# Mutational analysis of a minibinder against a Hoeflea PilZ domain-containing protein

The binder covers a largely hydrophobic surface of its target, a PilZ domain-containing protein from Hoeflea, where a helix meets neighbouring strands and loops.

Target sequence: MPSQHAAATSSSNYLTRMALDQQERKWPRRDCSVLFNIFFMRKGVRQISKAQLRVFNISEGGLLATSRRTDIPDNFYISIGDKQMLIACAIVGRQDGMLNIRFLHDLPTVFIDVVASLQDPFALLE

Starting 64-residue minibinder: SRNLRRAQRMLKESGKQFPIDERELADLKRAGGSKDAIEEAETRLDKTGQDINIYEFVERRLSQ

In silico complex, binder last:
């Protein structure tokens, strides 16, 4: 795995920065196994569809997950606390049954640390 | 805990920033600001709003 940290401070090499541009990782990924409720609206449909993501790792900028649903659109929301907290997401890659997901707005580190510390995979579904 | 106090501080700071971001956006629309400037201001407001929600969640979770 290429270096995940200190890239901006330990290297001024232009070529190194270009090699990391599509996989730029400002923050390390934390392993976790939580489930997230998500919802989305389909083009031309007024009804909300619901699904779940099974998360493998997460950072301030995004996460890697899978879902039983095969029809999740490129843009959707993670919902926590029965929509008390909504996180806008975009799928930036679909590979080998996995979804690479980017948050529209990077999330605070303290939130990611809390999520990664959860022992119960179902803790965020309620 | 350190994370609870940090979340509380960040919530206070984001709460102060939110009306500032609202005013900046309103002023840009009123003055006929460029599309890019308006979009950037909308993005900042949206992020500040999301941060408030997230810090409230962290505060609630860590207060249990």
């Amino acid at each position: 795995m290429p270096s995940q940290h200190a890239a901006a401070t330990s290297s001024s090499n232009y070529l190194t920065r270009m090699a990391l541009d599509q996989q730029e990782r400002k923050w390390p990924r934390r392993d976790c196994s939580v489930l997230f409720n998500i919802f989305f609206m389909r083009k031309g449909v007024r009804q909300i569809s619901k699904a779940q993501l099974r998360v493998f790792n997460i950072s301030e900028g995004g996460l890697l997950a899978t879902s039983r649903r095969t029809d999740i659109p490129d843009n959707f929301y993670i919902s926590i606390g029965d929509k008390q907290m909504l996180i806008a997401c975009a799928i930036v890659g679909r590979q080998d049954g996995m979804l690479n997901i980017r948050f529209l707005h990077d999330l605070p580190t303290v939130f990611i640390d809390v999520v990664a510390s959860l022992q119960d995979p179902f803790a965020l579904l309620e | 805990s350190r994370n609870l106090r940090r979340a509380q501080r960040m919530l206070k700071e984001s709460g102060k920033q939110f009306p500032i971001d609202e005013r900046e956006l309103a002023d840009l629309k009123r003055a006929g600001g460029s599309k890019d400037a308006i979009e950037e201001a909308e993005t900042r407001l949206d992020k500040t709003g999301q941060d408030i929600n997230i810090y409230e969640f962290v505060e609630r979770r860590l207060s249990q």

Target residues M85, P108, V110 and F111 form the middle of this surface, with H105 at one edge. The binder lays its second helix across them, while its first helix reaches V110. All structures here are computed, and every effect on binding is estimated from those models rather than measured. Each mutant is made from, and compared with, the best design so far, called the reference.

1. The first mutant combines Q50N and R60W in the second helix. Binder Q50 rests against target H105 and hydrogen-bonds to its backbone, while R60 grazes target Q84. The predicted effect on binding is a large reduction. No reliable bound arrangement emerges, and the two mutations cannot be judged separately.

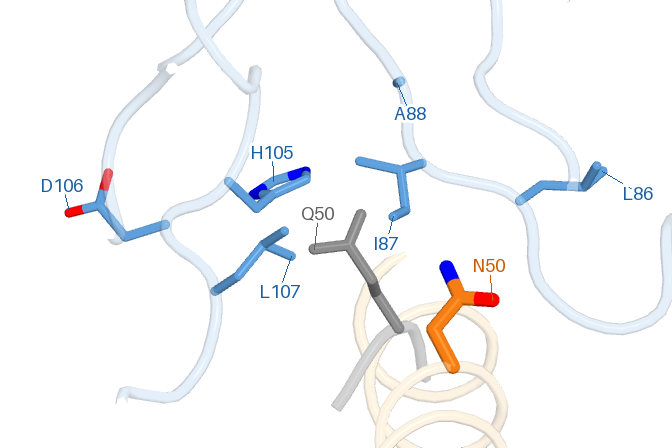
Q50N near target L86 and H105, with the old side chain gray, the new one orange and target residues blue. Only one of the repeated predictions is pictured each time, with dashes for its possible hydrogen bonds; the text follows the consensus of the predictions, so the two can differ.

2. N3I and R60T replace a first-helix contact with target V110 and the marginal one with Q84. The prediction classes this mutant as strongly affinity-reducing. The binder cannot be placed with confidence, so contacts offer no explanation.

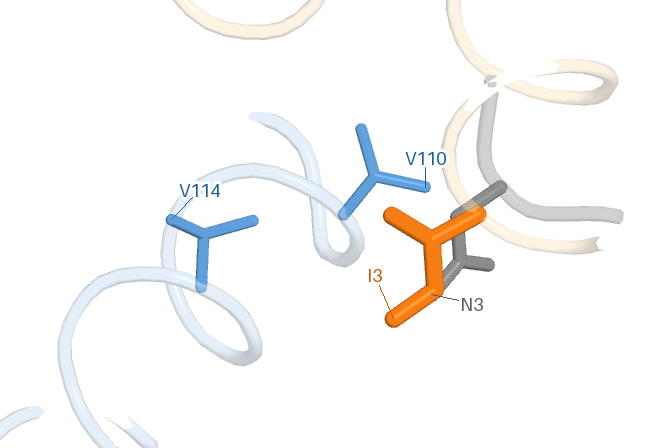
N3I beside target V110 and V114.

3. N3M alone changes the asparagine lying against target V110. For predicted binding, the mutation is harmful. Methionine meets target D113 instead, and binder D46 stops packing against H105. The longer side chain may fit poorly beside V110.

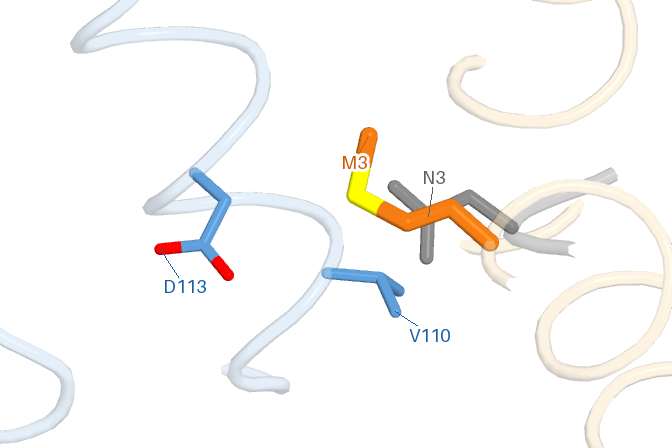
N3M beside target V110 and D113.

4. I54F and V58M alter the centre of the interface, where binder I54 contacts target M85, L107, P108 and F111, and V58 contacts V110 and F111. Predicted affinity falls sharply. The model finds no dependable complex, perhaps because the two larger side chains together crowd the surface.

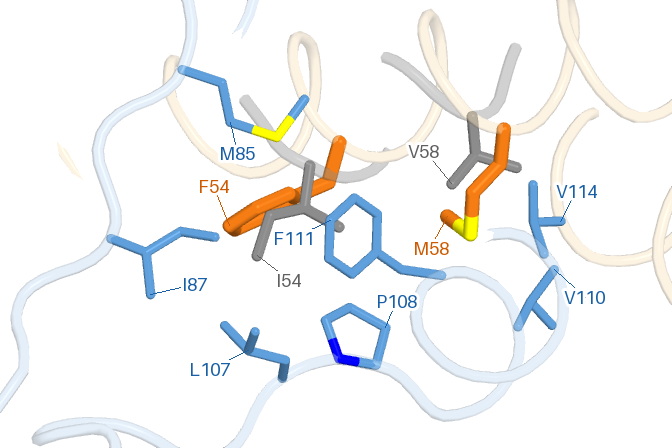
I54F and V58M among target M85, P108, V110 and F111.

5. V58W replaces the valine on target V110 and F111, and R61L an arginine that skims target V114, L118 and A123. This mutant is flagged as probably far looser than the reference. Its placement is uncertain. Tryptophan may be too bulky here, although R61L could also contribute.

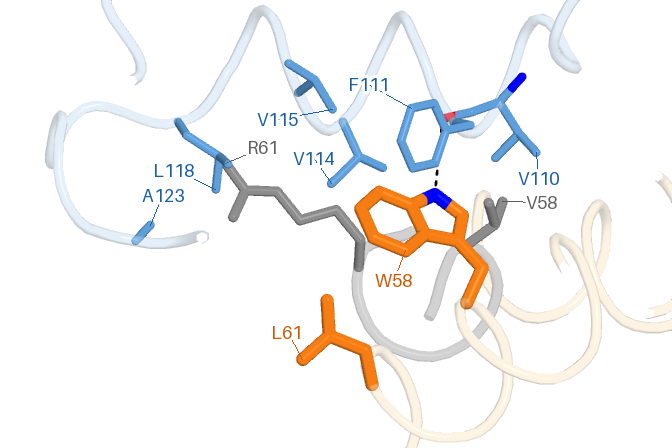
V58W and R61L near target V110, F111, V114 and A123.

6. Q50D and N53R change the glutamine bonded to the target H105 backbone and an asparagine at the fringe of target M85. The binder's modelled hold is weaker. D50 only brushes H105, R53 finds no lasting partner, and binder D46 loses its hydrogen bond to H105. Aspartate is shorter than glutamine and lacks its amide donor, which may account for part of the loss.

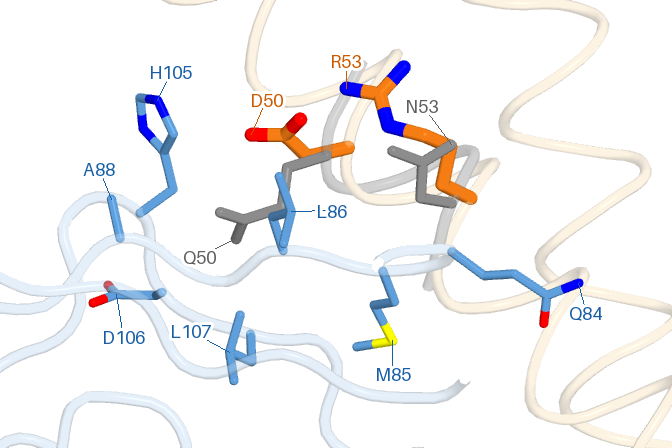
Q50D and N53R near target M85 and H105.

7. K47S shortens a lysine lying against target H105, and I54Y puts a phenol ring where isoleucine meets target M85, L107, P108 and F111. The computed effect is a large reduction in binding. No convincing complex forms in the model. Crowding by tyrosine is plausible but is not isolated from the loss of lysine.

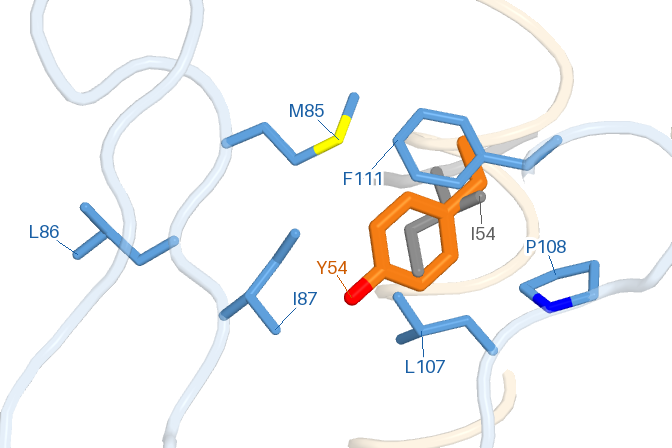
I54Y among target M85, L107, P108 and F111.

8. I54Y is now paired with F57L, which replaces a ring touching target I80, M85, F111 and L124. The predicted classification is strongly affinity-reducing. Again the binder has no well-defined position. The shared tyrosine is the natural suspect, though neither mutant tests it alone.

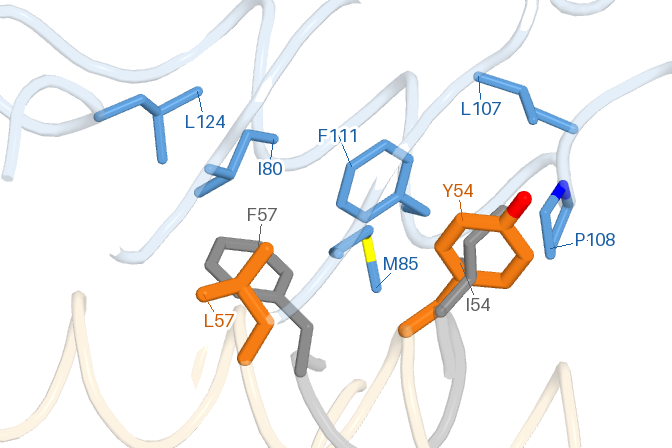
I54Y and F57L near target I80, M85, F111 and L124.

9. E42Q neutralizes a second-helix residue with no persistent target contact, and T43S trims one that just reaches target H105. For predicted binding, the pair is beneficial, and this mutant becomes the reference. Neither position gains a contact, while binder D46 loses its hydrogen bond to H105 and Q50 its packing there. The contacts do not explain the gain.

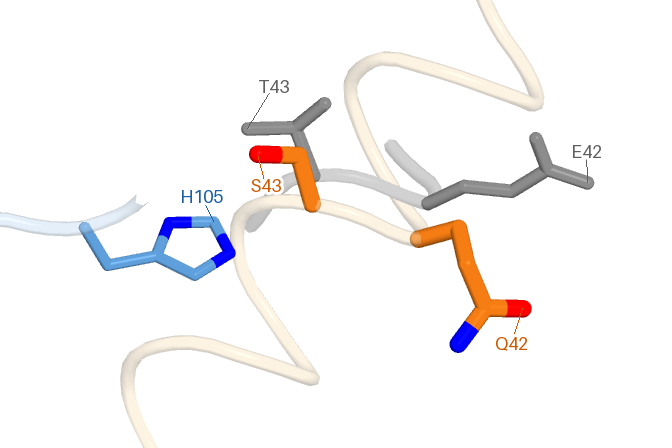
T43S and E42Q shown with target H105.

10. V58L adds one carbon to the side chain resting on target V110 and F111. Predicted affinity rises sharply, and V58L joins E42Q and T43S in the reference. Leucine keeps both contacts and also reaches target V114. It probably fills space along the target helix that valine leaves open, burying more nonpolar surface without the width of a ring.

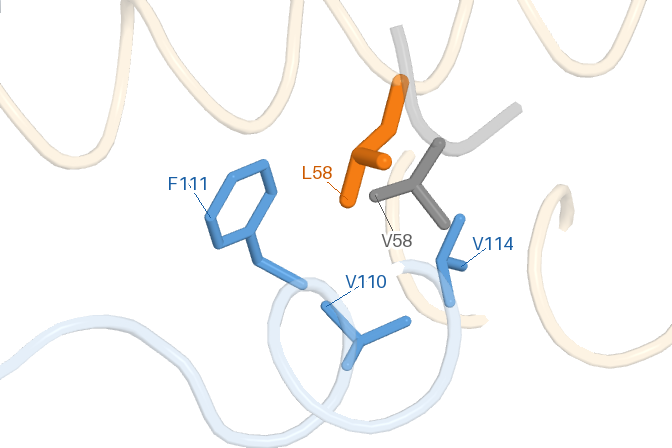
V58L against target V110, F111 and V114.

11. Q50I removes the amide bonded to the target H105 backbone, and R60Y replaces the arginine near target Q84. The mutant is flagged as probably looser than the reference. I50 lies against H105 but cannot form the side-chain hydrogen bond, Y60 has no stable partner, and binder D46 loses its packing on H105. This edge may be less suited to a nonpolar side chain.

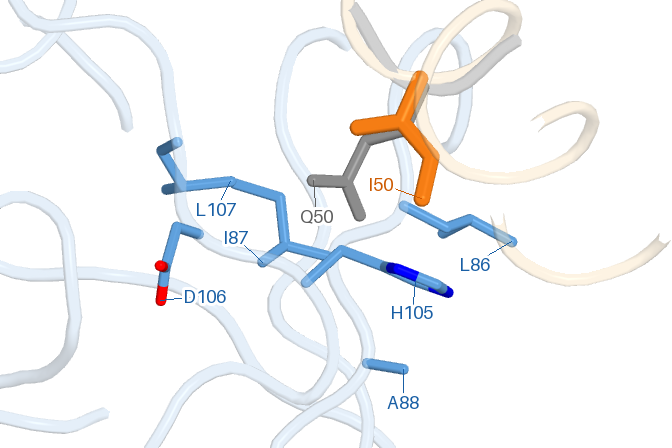
Q50I near target L86, H105 and D106.

12. N3M is combined with D46Y. In the reference, binder N3 touches target V110 and V114, and D46 touches H105. The predicted hold is much weaker. Y46 retains the H105 contact, but M3 again trades the hydrophobic surface for target D113. Its earlier result suggests that N3M bears some of the cost.

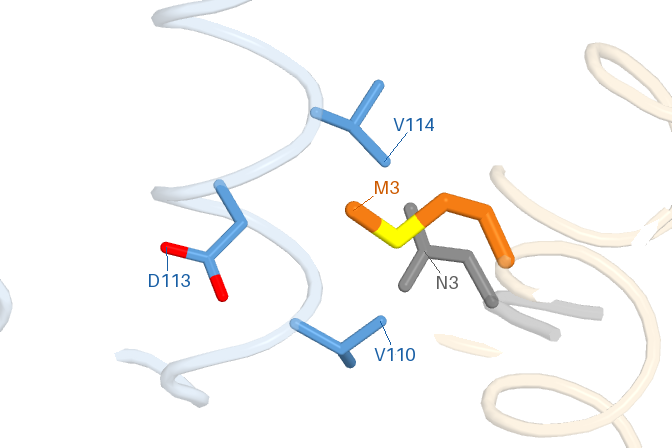
N3M near target V110, D113 and V114.

13. D46N removes a charge beside target H105, and L58Y replaces the leucine spanning target V110, F111 and V114. The effect on computed binding is a large reduction. No trustworthy arrangement is found. As with tryptophan, a ring at binder position 58 may be too large, although both results involve a second mutation.

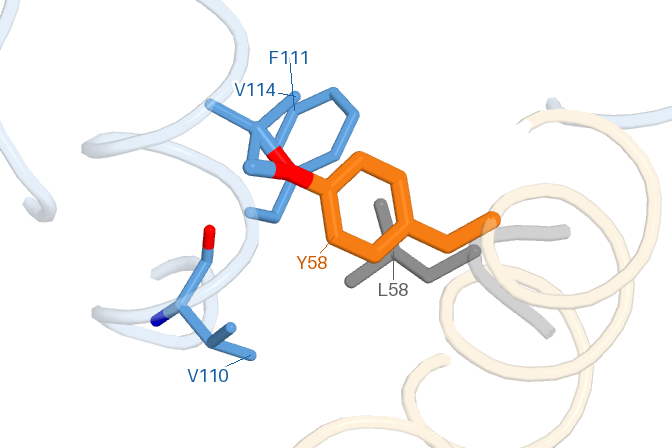
L58Y against target V110, F111 and V114.

14. I54F alone replaces the isoleucine that now contacts target M85, P108 and F111. The mutant is classed as strongly affinity-reducing in the prediction. Phenylalanine adds target I87 and L107 to those contacts, but binder K47 loses its hydrogen bond to the D106 backbone, and D46 its packing on H105. Binder Q50 switches its hydrogen bond from the backbone of target H105 to that of L86. The ring appears to make room by displacing the helix, so touching more residues need not mean fitting better.

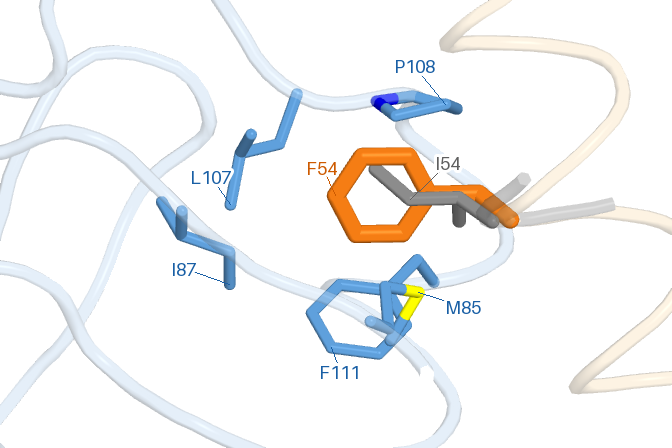
I54F among target M85, I87, L107, P108 and F111.

15. R6E and K35E reverse two charges. Binder R6, in the first helix, lies on target V110 and forms a salt bridge with D113, whereas K35 has no regular target contact. For predicted binding, the pair is harmful. E6 keeps the V110 contact but loses the salt bridge, and placing like charges together is the likely cost.

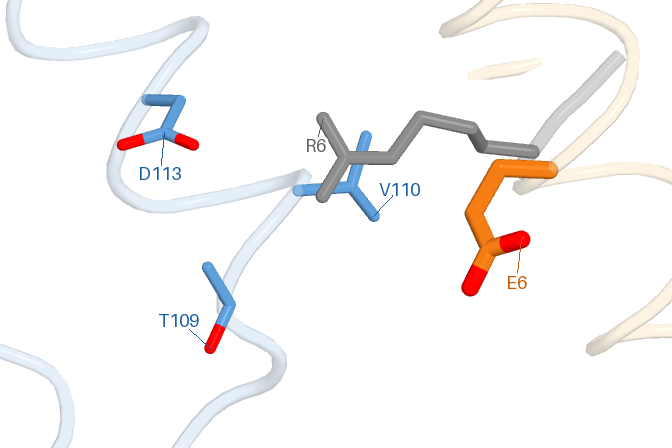
R6E near target T109, V110 and D113.

16. N3F enlarges the residue on target V110 and V114, and D51K reverses a charge in light contact with target D106 and P108. Expected affinity falls steeply. The complex is too uncertain to interpret, though bulk at binder position 3 may again play a part.

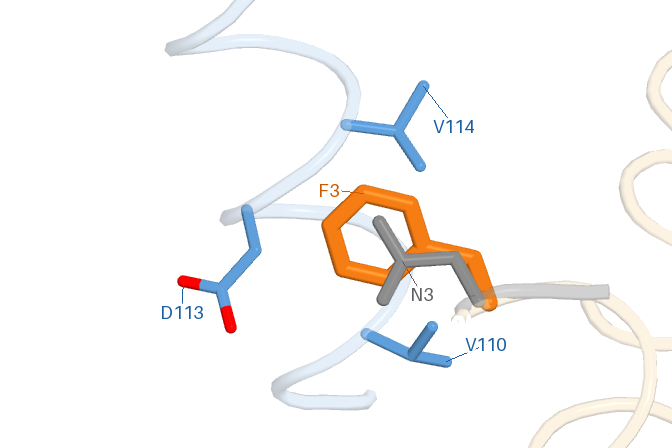
N3F near target V110, D113 and V114.

17. M10D changes a first-helix residue with no sustained target contact, and F57M replaces the ring against target I80, M85, F111 and L124. The mutant is flagged as probably tighter and becomes the reference. D10 grazes target V110, M57 keeps only M85 and F111, and binder Q50 loses its bond to the H105 backbone. Flexible methionine may settle more easily, but the contacts do not account for the gain, and neither mutation can be credited alone.

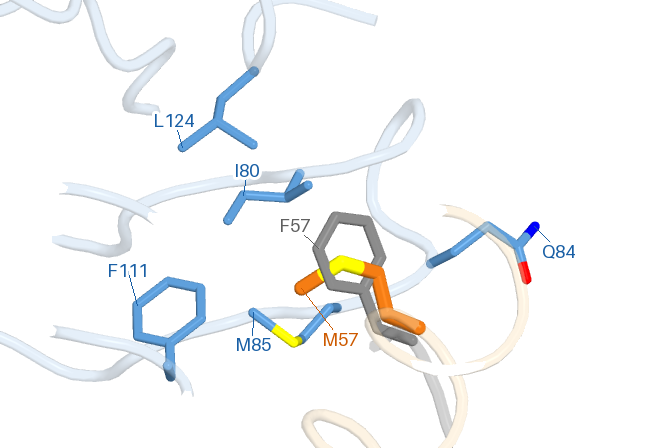
F57M near target I80, M85, F111 and L124.

18. R61F replaces an arginine that now hydrogen-bonds to the backbone of target A123 and E126. The modelled hold is essentially unchanged, and the reference keeps arginine. F61 packs against target V114, L118, A123 and L124, while binder M57 gains contact with I80. Nonpolar packing seems to compensate for the lost hydrogen bonds.

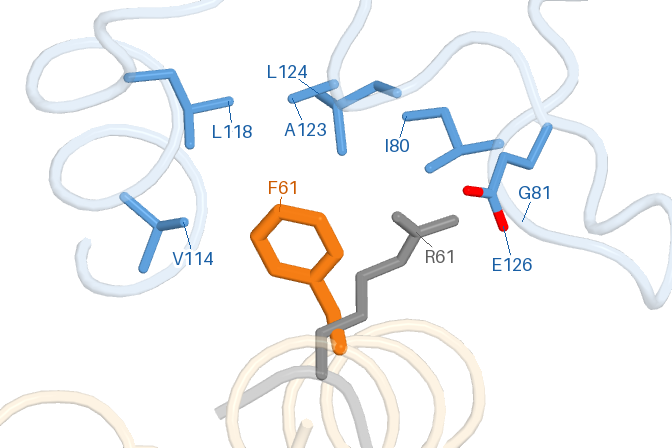
R61F near target V114, L118, A123, L124 and E126.

The best design is mutant 17, which carries M10D, E42Q, T43S, F57M and V58L. It is predicted to bind far better than the starting design, with a confidently modelled interface.

Final sequence: SRNLRRAQRDLKESGKQFPIDERELADLKRAGGSKDAIEEAQSRLDKTGQDINIYEMLERRLSQ

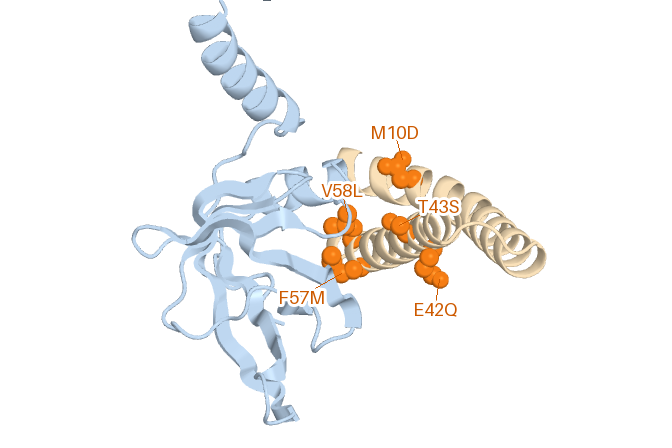
The final complex, with the target pale blue, the binder pale orange and side chains that differ from the start as orange spheres.

The predictions favor a hydrophobic centre built from moderately sized side chains. Binder I54 covers target M85, P108 and F111, M57 adjoins it on M85 and F111, and L58 spans V110, F111 and V114. Leucine at 58 is the only gain traced to a single mutation. Binder Y55, never varied, completes the patch on target P108 and V110. Aromatic rings are best avoided at position 54, and probably at 58.

Around this centre, the models favor a small polar asparagine at binder position 3 and a positive charge at 6, opposite target D113. Larger nonpolar residues at 3 and an acid at 6 appear only in poorer mutants. Keeping binder D46, K47, Q50 and D51 near the target's H105 loop is also favored, although that evidence comes from paired mutations and some hydrogen bonds there prove dispensable. Position 61 is more tolerant, accepting either arginine bonded to the target backbone or phenylalanine against the nearby nonpolar side chains.